The starting design was a nanobody directed at a YozE SAM-like domain-containing protein from Vagococcus.

Target sequence: MRNKSFHQFVQTKRNPKATDALATLAEEICQDSQFPRFSTEYNEISRYLEDSVNYVQSMDHFDVLWQQYEENT

Starting nanobody: QVQLQESGGGLVQAGGSLRLSCAASGSTLRRSIMGWYRQAPGKEREFVATIGSTHYTRYADSVKGRFTISRDNAKNTVYLQMNSLKPEDTAVYYCAVLALKSRNSFELEYYWGQGTQVTVSS

Folding the sequences together gives this model.
């Protein structure tokens, strides 16, 4: 059985009514056409978010979202 | 409620090493993210390192290759091994646990320790 990618996981967690930083990050990831949408690798995605985008308020928010991904895959 | 207690700080010469420990009580940390942050006088608190429950790690660029974060889930303890210390590493080091406020919340909450002073002399 194939593991879901992080981008696919984040799509299942979208909450358009939420306004907190985690919900904002999830939405930005889903709308980012350059996101590595097939990746399952923490370091690849972490590097991308640190180096290639400007929408991450804090990488701590990414770490929490990543934790949820690992718990559900 | 999570309670955090740091230890291991002190005065050390540049090039030296220190190992910080942070013990947590009050709840299980098996599924939480633990980290270290630091604050120098007159500056905002800044990220140093985090470690997830499955041991993935992230480091600030300024400490990569010199600092190593680790955790012992059975003891609810996170460690920071600091090598090749520089005067610019001087700060109060805070242990943190990052958690969601509830199972159905996307609101992030930080639990902070009281901090431990690290001073690196030239």
């Amino acid at each position: 059985m194939r593991n879901k990618s992080f981008h696919q996981f984040v799509q299942t967690k979208r909450n358009p009514k939420a306004t907190d930083a985690l919900a904002t990050l999830a939405e930005e990831i889903c709308q980012d056409s350059q996101f590595p949408r097939f990746s399952t690798e923490y370091n690849e995605i972490s590097r991308y978010l640190e180096d290639s985008v400007n929408y991450v308020q804090s990488m701590d928010h990414f770490d929490v979202l990543w934790q949820q991904y690992e718990e559900n895959t | 409620q999570v309670q955090l207690q740091e230890s291991g700080g002190g005065l050390v010469q540049a090039g030296g090493s220190l190992r910080l420990s942070c013990a947590a009580s009050g709840s299980t940390l098996r599924r939480s993210i633990m980290g270290w942050y630091r604050q120098a006088p007159g500056k905002e608190r800044e990220f140093v390192a985090t470690i997830g429950s499955t041991h993935y790690t992230r480091y600030a660029d300024s400490v990569k290759g010199r600092f190593t974060i680790s955790r012992d889930n059975a003891k609810n303890t996170v460690y920071l091994q600091m090598n090749s210390l520089k005067p610019e590493d001087t700060a109060v080091y805070y242990c943190a646990v990052l958690a969601l406020k509830s199972r159905n919340s996307f609101e992030l909450e930080y639990y902070w320790g009281q901090g431990t002073q690290v001073t690196v002399s030239s």

Residues are numbered sequentially along each chain, not by an antibody convention. All structures and outcomes here were computed, and none was measured in an experiment.

The nanobody sat mainly against the target's acidic C-terminal helix. Its CDR2 loop ran along the target's Asp63, Gln67 and Glu70, with Ile33 of CDR1 alongside. CDR3 covered the target's Asp60, His61 and Val64 and reached over to Asp20 and Leu22. The first working design was this starting sequence.

## Variant 1: Arg58Gln and Phe106Tyr

The binder's Arg58 formed salt bridges with the target's Asp60 and Asp63, packed against Met59 and hydrogen-bonded to its backbone. Phe106, in CDR3, rested on the target's Asn15, Leu22 and Ala23. Mutating them to glutamine and tyrosine was computed to be highly unfavorable, and no reliable pose emerged. Losing the positive charge was a plausible cause, though the mutations were not separated.

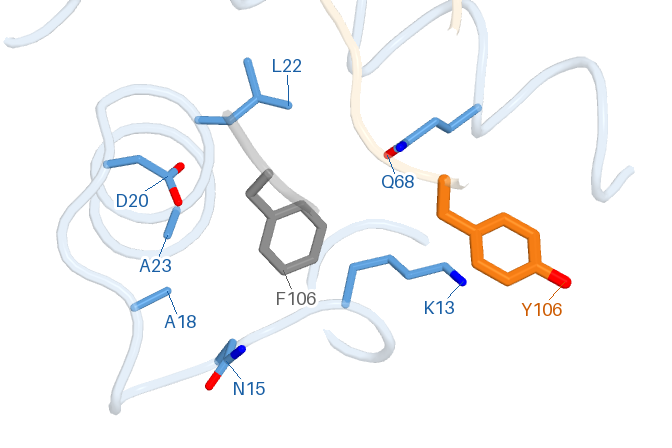
Phe106Tyr laid onto the earlier pose near target Asn15, Leu22 and Ala23, with the old side chain gray, the new one orange and target residues blue. Throughout, dashed lines are the polar contacts of just the one model drawn; a bond that most other predictions lack is treated as absent in the text.

## Variant 2: Ile33Thr and Ser53Lys

The binder's Ile33 lay against the target's Asp63, Val64 and Gln67, while Ser53 hydrogen-bonded to Gln67. With threonine and lysine in their places, the nanobody was predicted to bind worse. Its placement became uncertain. Either reduced hydrophobic contact or a long lysine crowding the helix could have been responsible.

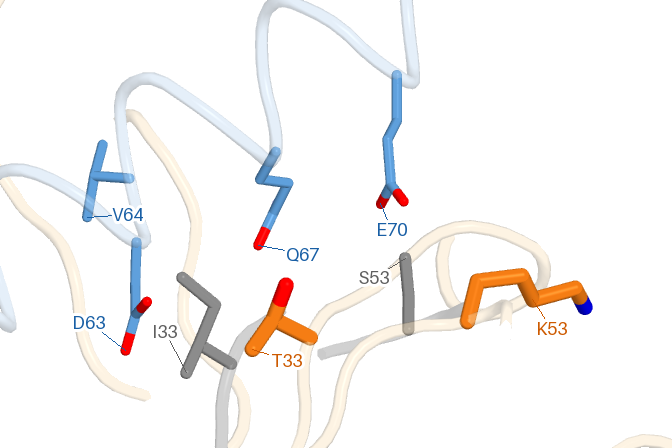
Ile33Thr and Ser53Lys with target Asp63, Val64, Gln67 and Glu70.

## Variant 3: Gly52Arg

Gly52, in the binder's CDR2, only grazed the target's Gln67. Computed binding fell sharply when it became arginine, and the model found no convincing arrangement. Although a positive charge might suit an acidic surface, there was probably no room here for so large a side chain.

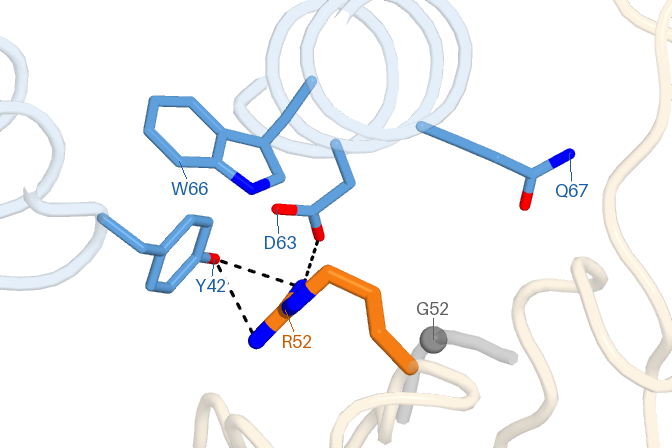
Gly52Arg with target Tyr42, Asp63, Trp66 and Gln67.

## Variant 4: Leu100Ala

Leu100 of CDR3 packed against the target's Val64 and Gln68. Shortening it to alanine left computed binding about the same, and the working design was retained. Alanine scarcely reached either residue, suggesting that this packing contributed little.

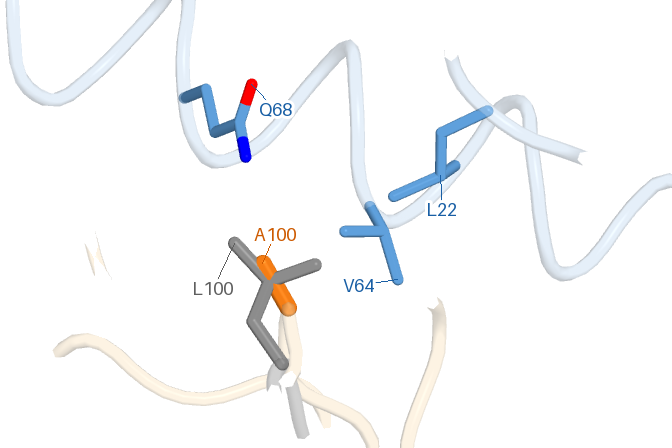
Leu100Ala with target Leu22, Val64 and Gln68.

## Variant 5: Tyr110Asn

The binder's Tyr110, in CDR3, both hydrogen-bonded to the target's Asp60 and lay against it. Asparagine in its place was expected to hurt binding. The complex could not be modelled with confidence. Asparagine can donate hydrogen bonds too, but it probably lacked the tyrosine's reach and broad packing surface.

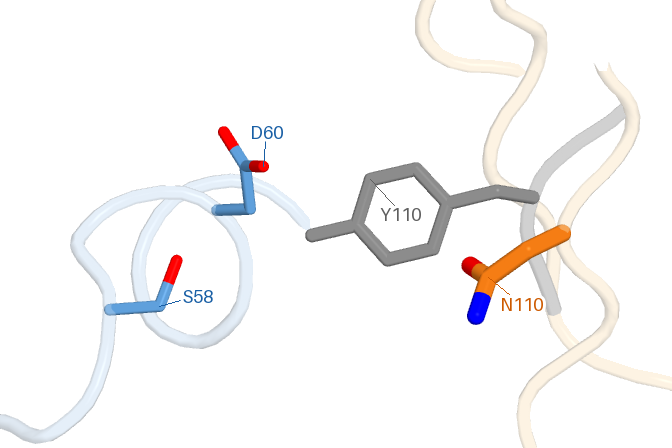
Tyr110Asn with target Ser58 and Asp60.

## Variant 6: Tyr110Arg

The same tyrosine beside the target's Asp60 was next replaced by arginine. This mutation was predicted to diminish binding. Arginine hardly touched Asp60 and made no salt bridge. The binder's Tyr37 and Glu107 also lost their packing on Asp60 and Asp20, respectively, and its Lys64 came near the target's like-charged Arg47. The well-placed ring and hydroxyl apparently mattered more than an opposite charge.

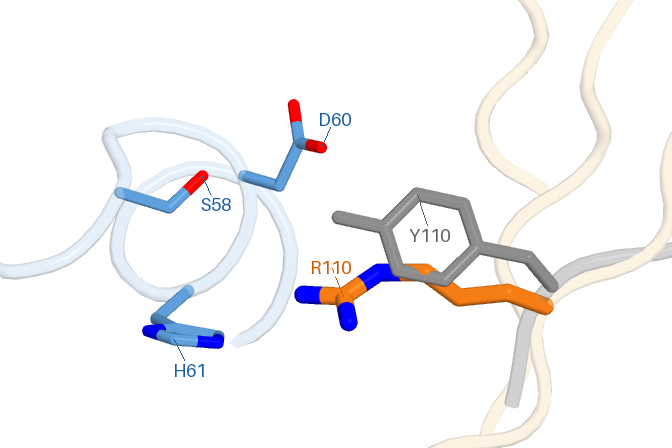
Tyr110Arg with target Ser58, Asp60 and His61.

## Variant 7: Ile33His

The binder's Ile33, nestled against the target's Asp63, Val64 and Gln67, was changed to histidine. Computed binding went down, and no dependable pose was found. A wider, more polar ring may have fitted poorly so close to the helix.

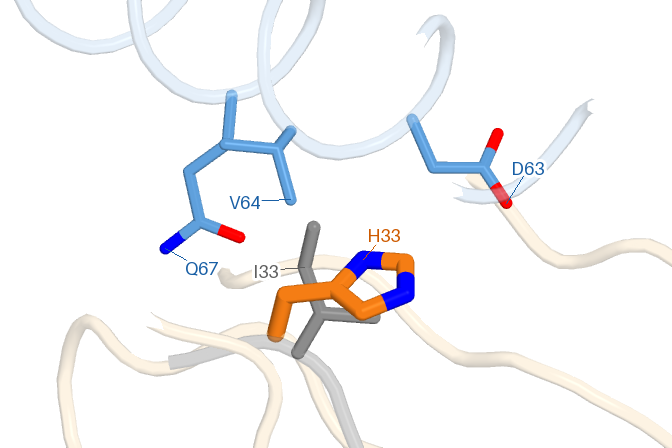
Ile33His with target Asp63, Val64 and Gln67.

## Variant 8: Arg58Met

Methionine replaced the binder's Arg58, which engaged the target's Met59, Asp60 and Asp63. The variant was predicted to bind far worse and had no well-defined position on the target. Methionine is long and flexible but can form neither the salt bridges nor the hydrogen bond to the backbone, so arginine's charged tip was probably what counted.

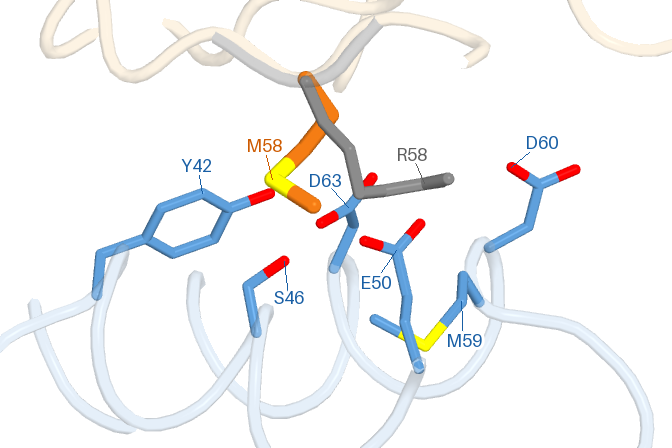
Arg58Met laid onto the earlier pose near target Met59, Asp60 and Asp63.

## Variant 9: Thr54Gly

Thr54 of CDR2 touched the target's Glu70 and hydrogen-bonded to it. Mutation to glycine was computed to be roughly neutral and was not carried forward. Contact with Glu70 nearly vanished. A hydrogen bond near the edge of an interface competes with water, which may explain why this one was dispensable.

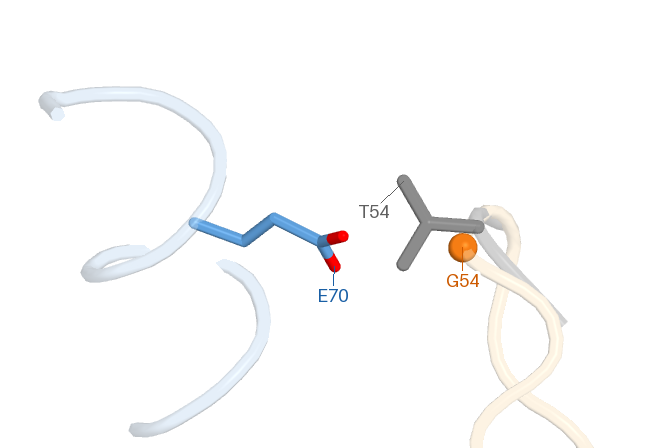
Thr54Gly with target Glu70.

## Variant 10: Phe106Gly

The binder's Phe106, lying on the target's Asn15, Leu22 and Ala23, was reduced to glycine. This was predicted to boost binding, and the variant became the working design.

Gly106 made a backbone-to-backbone hydrogen bond with the target's Leu22. The binder's Glu107 gained a hydrogen bond to the backbone of Ala21, and Leu108 gained packing on Asp60, while Tyr37 lost its own. Removing the ring probably let CDR3 settle close enough to use its main chain.

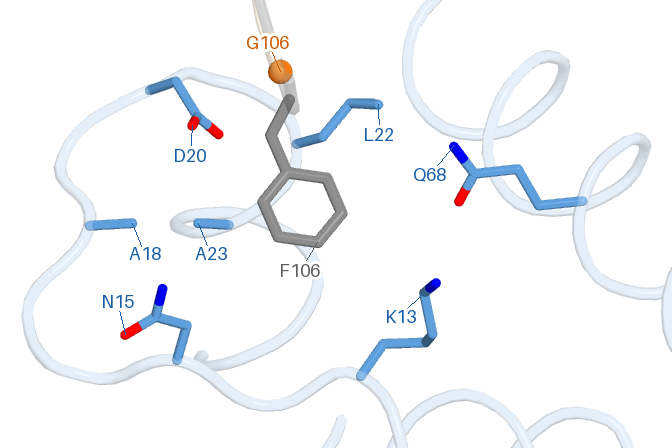
Phe106Gly with target Asn15, Asp20, Leu22 and Ala23.

## Variant 11: Ile33Val

Valine, one carbon smaller, replaced the binder's Ile33 against the target's Asp63, Val64 and Gln67. Computed binding went up, and the mutation joined Phe106Gly in the working design.

Val33 still packed on Asp63 and Gln67. The binder's Ser53 now hydrogen-bonded to Gln67 through both backbone and side chain, and Tyr56 reached that residue's backbone. A smaller side chain that remained hydrophobic may have allowed CDR2 a closer approach.

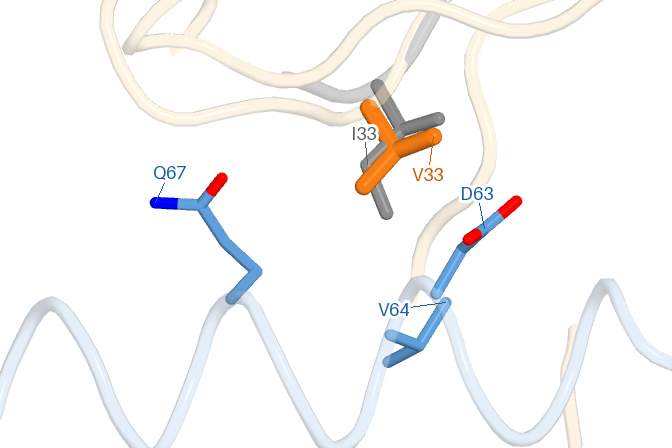
Ile33Val with target Asp63, Val64 and Gln67.

## Variant 12: Leu108Arg

Leu108 of CDR3 covered the target's Asp60, His61 and Val64. Arginine here was computed to be strongly unfavorable, leaving the docking uncertain. Despite the nearby aspartate, the site probably required compact, nonpolar packing and could not accommodate a long, charged side chain.

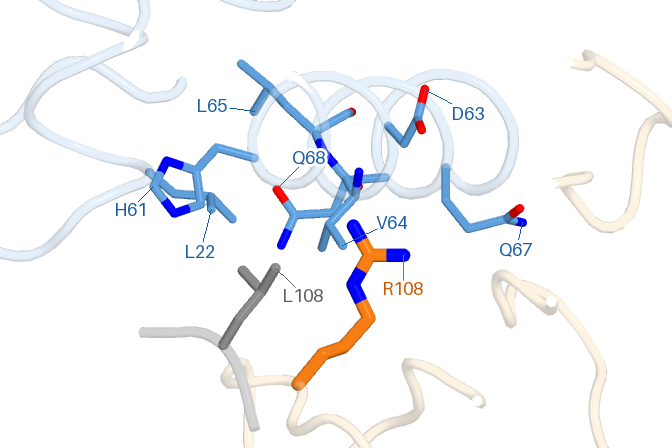
Leu108Arg laid onto the earlier pose near target Leu22, His61 and Val64.

## Variant 13: Tyr56His and Thr57Ala

The binder's Tyr56 packed on the target's Tyr42, Trp66 and Glu70, and hydrogen-bonded to Gln67 and to the backbones of Asp63 and Gln67. Neighboring Thr57 just brushed Tyr42 and Asn43. Changing them to histidine and alanine was expected to help binding, and both mutations entered the working design.

His56 kept the packing on Tyr42 and hydrogen-bonded to Glu70, giving up the tyrosine's other contacts, while Ala57 remained peripheral. A smaller ring able to donate to a carboxylate may have suited the site, but neither mutation could be credited alone.

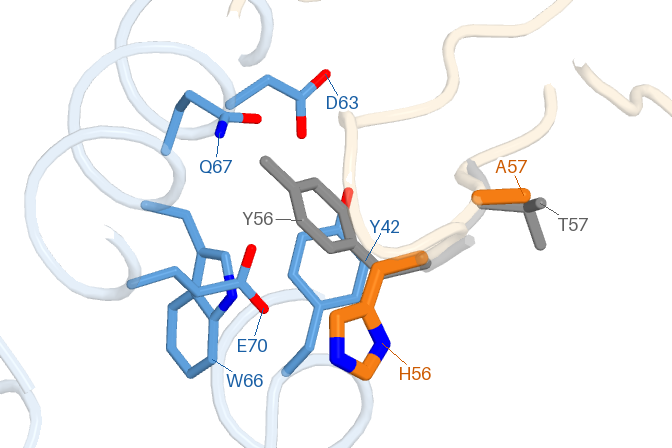
Tyr56His and Thr57Ala with target Tyr42, Trp66, Gln67 and Glu70.

## Variant 14: Arg31Asn

In the working design, Arg31 of CDR1 leaned on the target's Glu71. With asparagine there, the nanobody was predicted to bind about as well, and the mutation was not kept. Asn31 touched the same glutamate. The arginine had formed no salt bridge, so its charge was probably doing little.

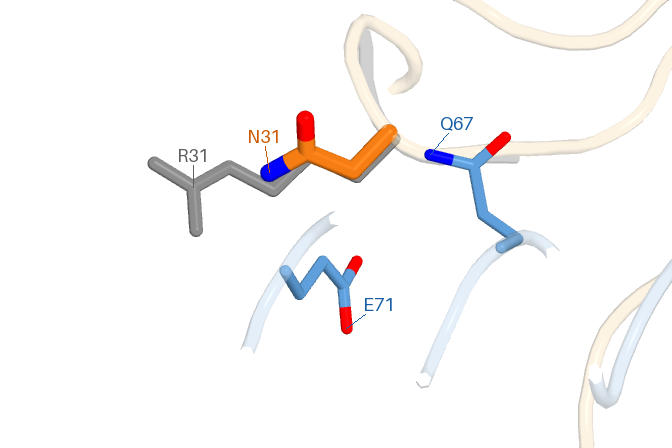
Arg31Asn with target Gln67 and Glu71.

## Variant 15: Arg58His

The binder's Arg58, still bridging the target's Asp60 and Asp63 and bonded to the Met59 backbone, was mutated to histidine. Computed binding dropped steeply, and no trustworthy pose remained. Histidine is shorter and mostly uncharged at neutral pH, so it probably could not serve both aspartates.

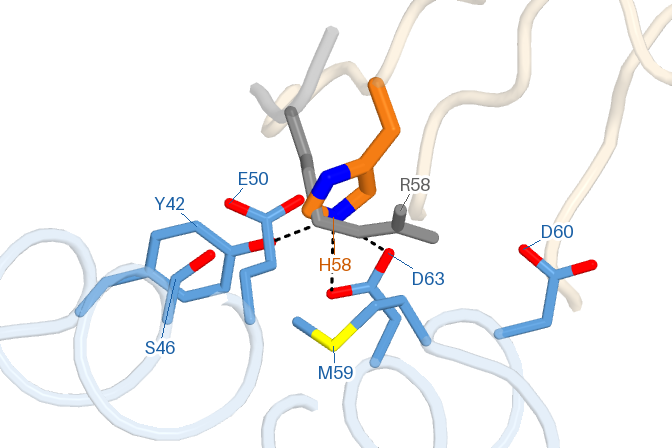
Arg58His with target Met59, Asp60 and Asp63.

## Variant 16: Ser53Leu and Arg58Lys

The binder's Ser53 hydrogen-bonded to the target's Gln67, and Arg58 held Met59, Asp60 and Asp63. Substituting leucine and lysine, respectively, was predicted to diminish binding greatly. The model could not place the nanobody confidently. Lysine keeps the charge but lacks arginine's broad array of hydrogen-bond donors, and leucine lacks serine's hydroxyl. Either loss could have contributed.

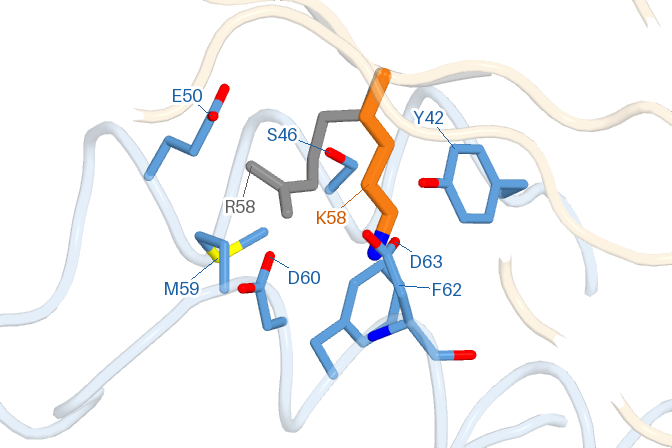
Arg58Lys laid onto the earlier pose near target Met59, Asp60 and Asp63.

## Variant 17: Arg31Trp and Thr54Phe

The binder's Arg31 touched the target's Glu71, and Thr54 hydrogen-bonded to Glu70. Introducing tryptophan and phenylalanine, respectively, was computed to be unfavorable.

Trp31 packed on Gln67, Gln68 and Glu71, with hydrogen bonds to Gln67 and Glu71. Phe54 lay on Gln67, Glu70 and Glu71, and the binder's Arg30 gained a salt bridge to Glu71. However, the binder lost hydrogen bonds from Thr50 to Asp63, from Arg58 to the Met59 backbone and from Gly106 to Asp20. Together the rings may have shifted the nanobody, trading central contacts for peripheral ones.

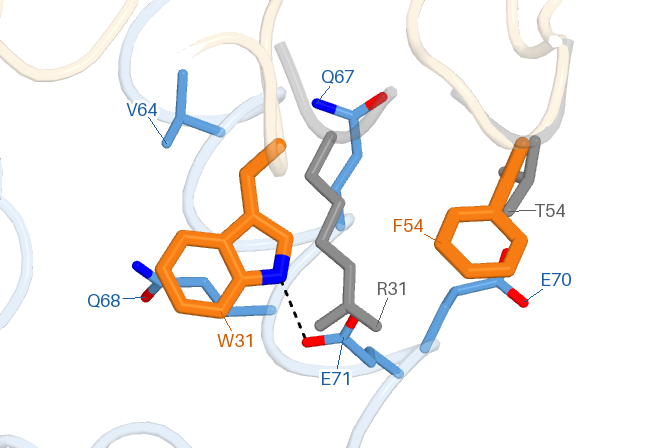
Arg31Trp and Thr54Phe, with the old binder laid onto the new pose, near target Gln67, Gln68, Glu70 and Glu71.

## Variant 18: Gly106Leu

By this point the backbone of the binder's Gly106 hydrogen-bonded to the target's Asp20 and to the backbones of Ala21 and Leu22. A leucine variant was predicted to bind worse.

Leu106 packed on Leu22 and Ala23, and the binder's Leu100 gained contact with Gln68, but the backbone bonds at position 106 disappeared. Glu107 also lost its bond to Ala21, and Leu108 its packing on Asp60 and His61. Like the original phenylalanine, leucine probably held the loop away from the target.

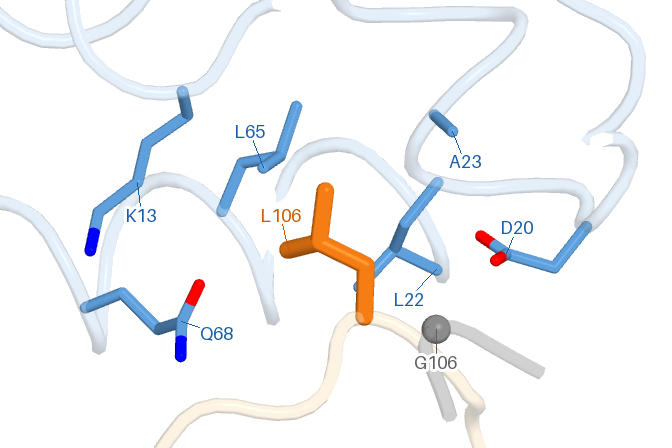
Gly106Leu with target Asp20, Leu22 and Ala23.

## The best design and what the target favored

The best design was variant 13, which carried Ile33Val, Tyr56His, Thr57Ala and Phe106Gly. It was predicted to bind far better than the start, with a confidently modelled interface.

Final sequence: QVQLQESGGGLVQAGGSLRLSCAASGSTLRRSVMGWYRQAPGKEREFVATIGSTHHARYADSVKGRFTISRDNAKNTVYLQMNSLKPEDTAVYYCAVLALKSRNSGELEYYWGQGTQVTVSS

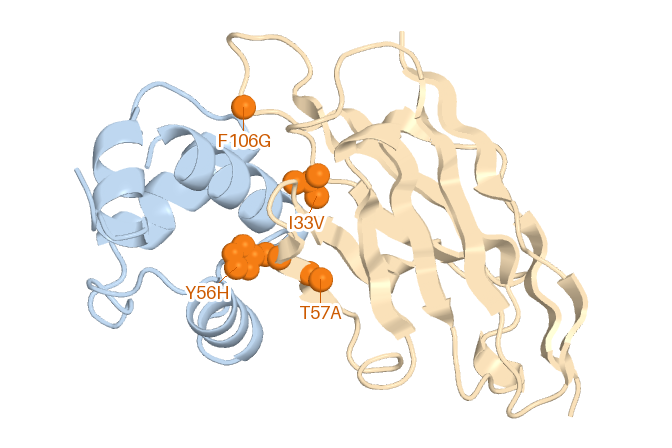
The whole final complex, with the target pale blue, the binder pale orange and the side chains that differ from the start as orange spheres.

The predictions favored a binder anchored on the target's Asp60 and Asp63. Arginine at binder position 58 engaged both, and every variant lacking it was computed to bind far worse. Tyr110 was preferred beside Asp60, as was the nonpolar Leu108 over His61 and Val64. The binder's Tyr37 and Thr50 also hydrogen-bonded to these aspartates but were never varied.

Around this anchor, the predictions favored small residues and a close fit: glycine at binder position 106 for backbone bonding to target residues 20 to 22, valine at 33 against the helix, and glycine at 52. His56 with Ala57 was favored as a pair near the target's Tyr42 and Glu70. Binder positions 31, 54 and 100 each tolerated a smaller residue.

The models disfavored bulk at binder positions 52 and 106, histidine at 33, and paired aromatic rings at 31 and 54. They also disfavored arginine at 52, 108 or 110: even on this acidic target, positive charge appeared useful only where it had the room and geometry to meet a partner.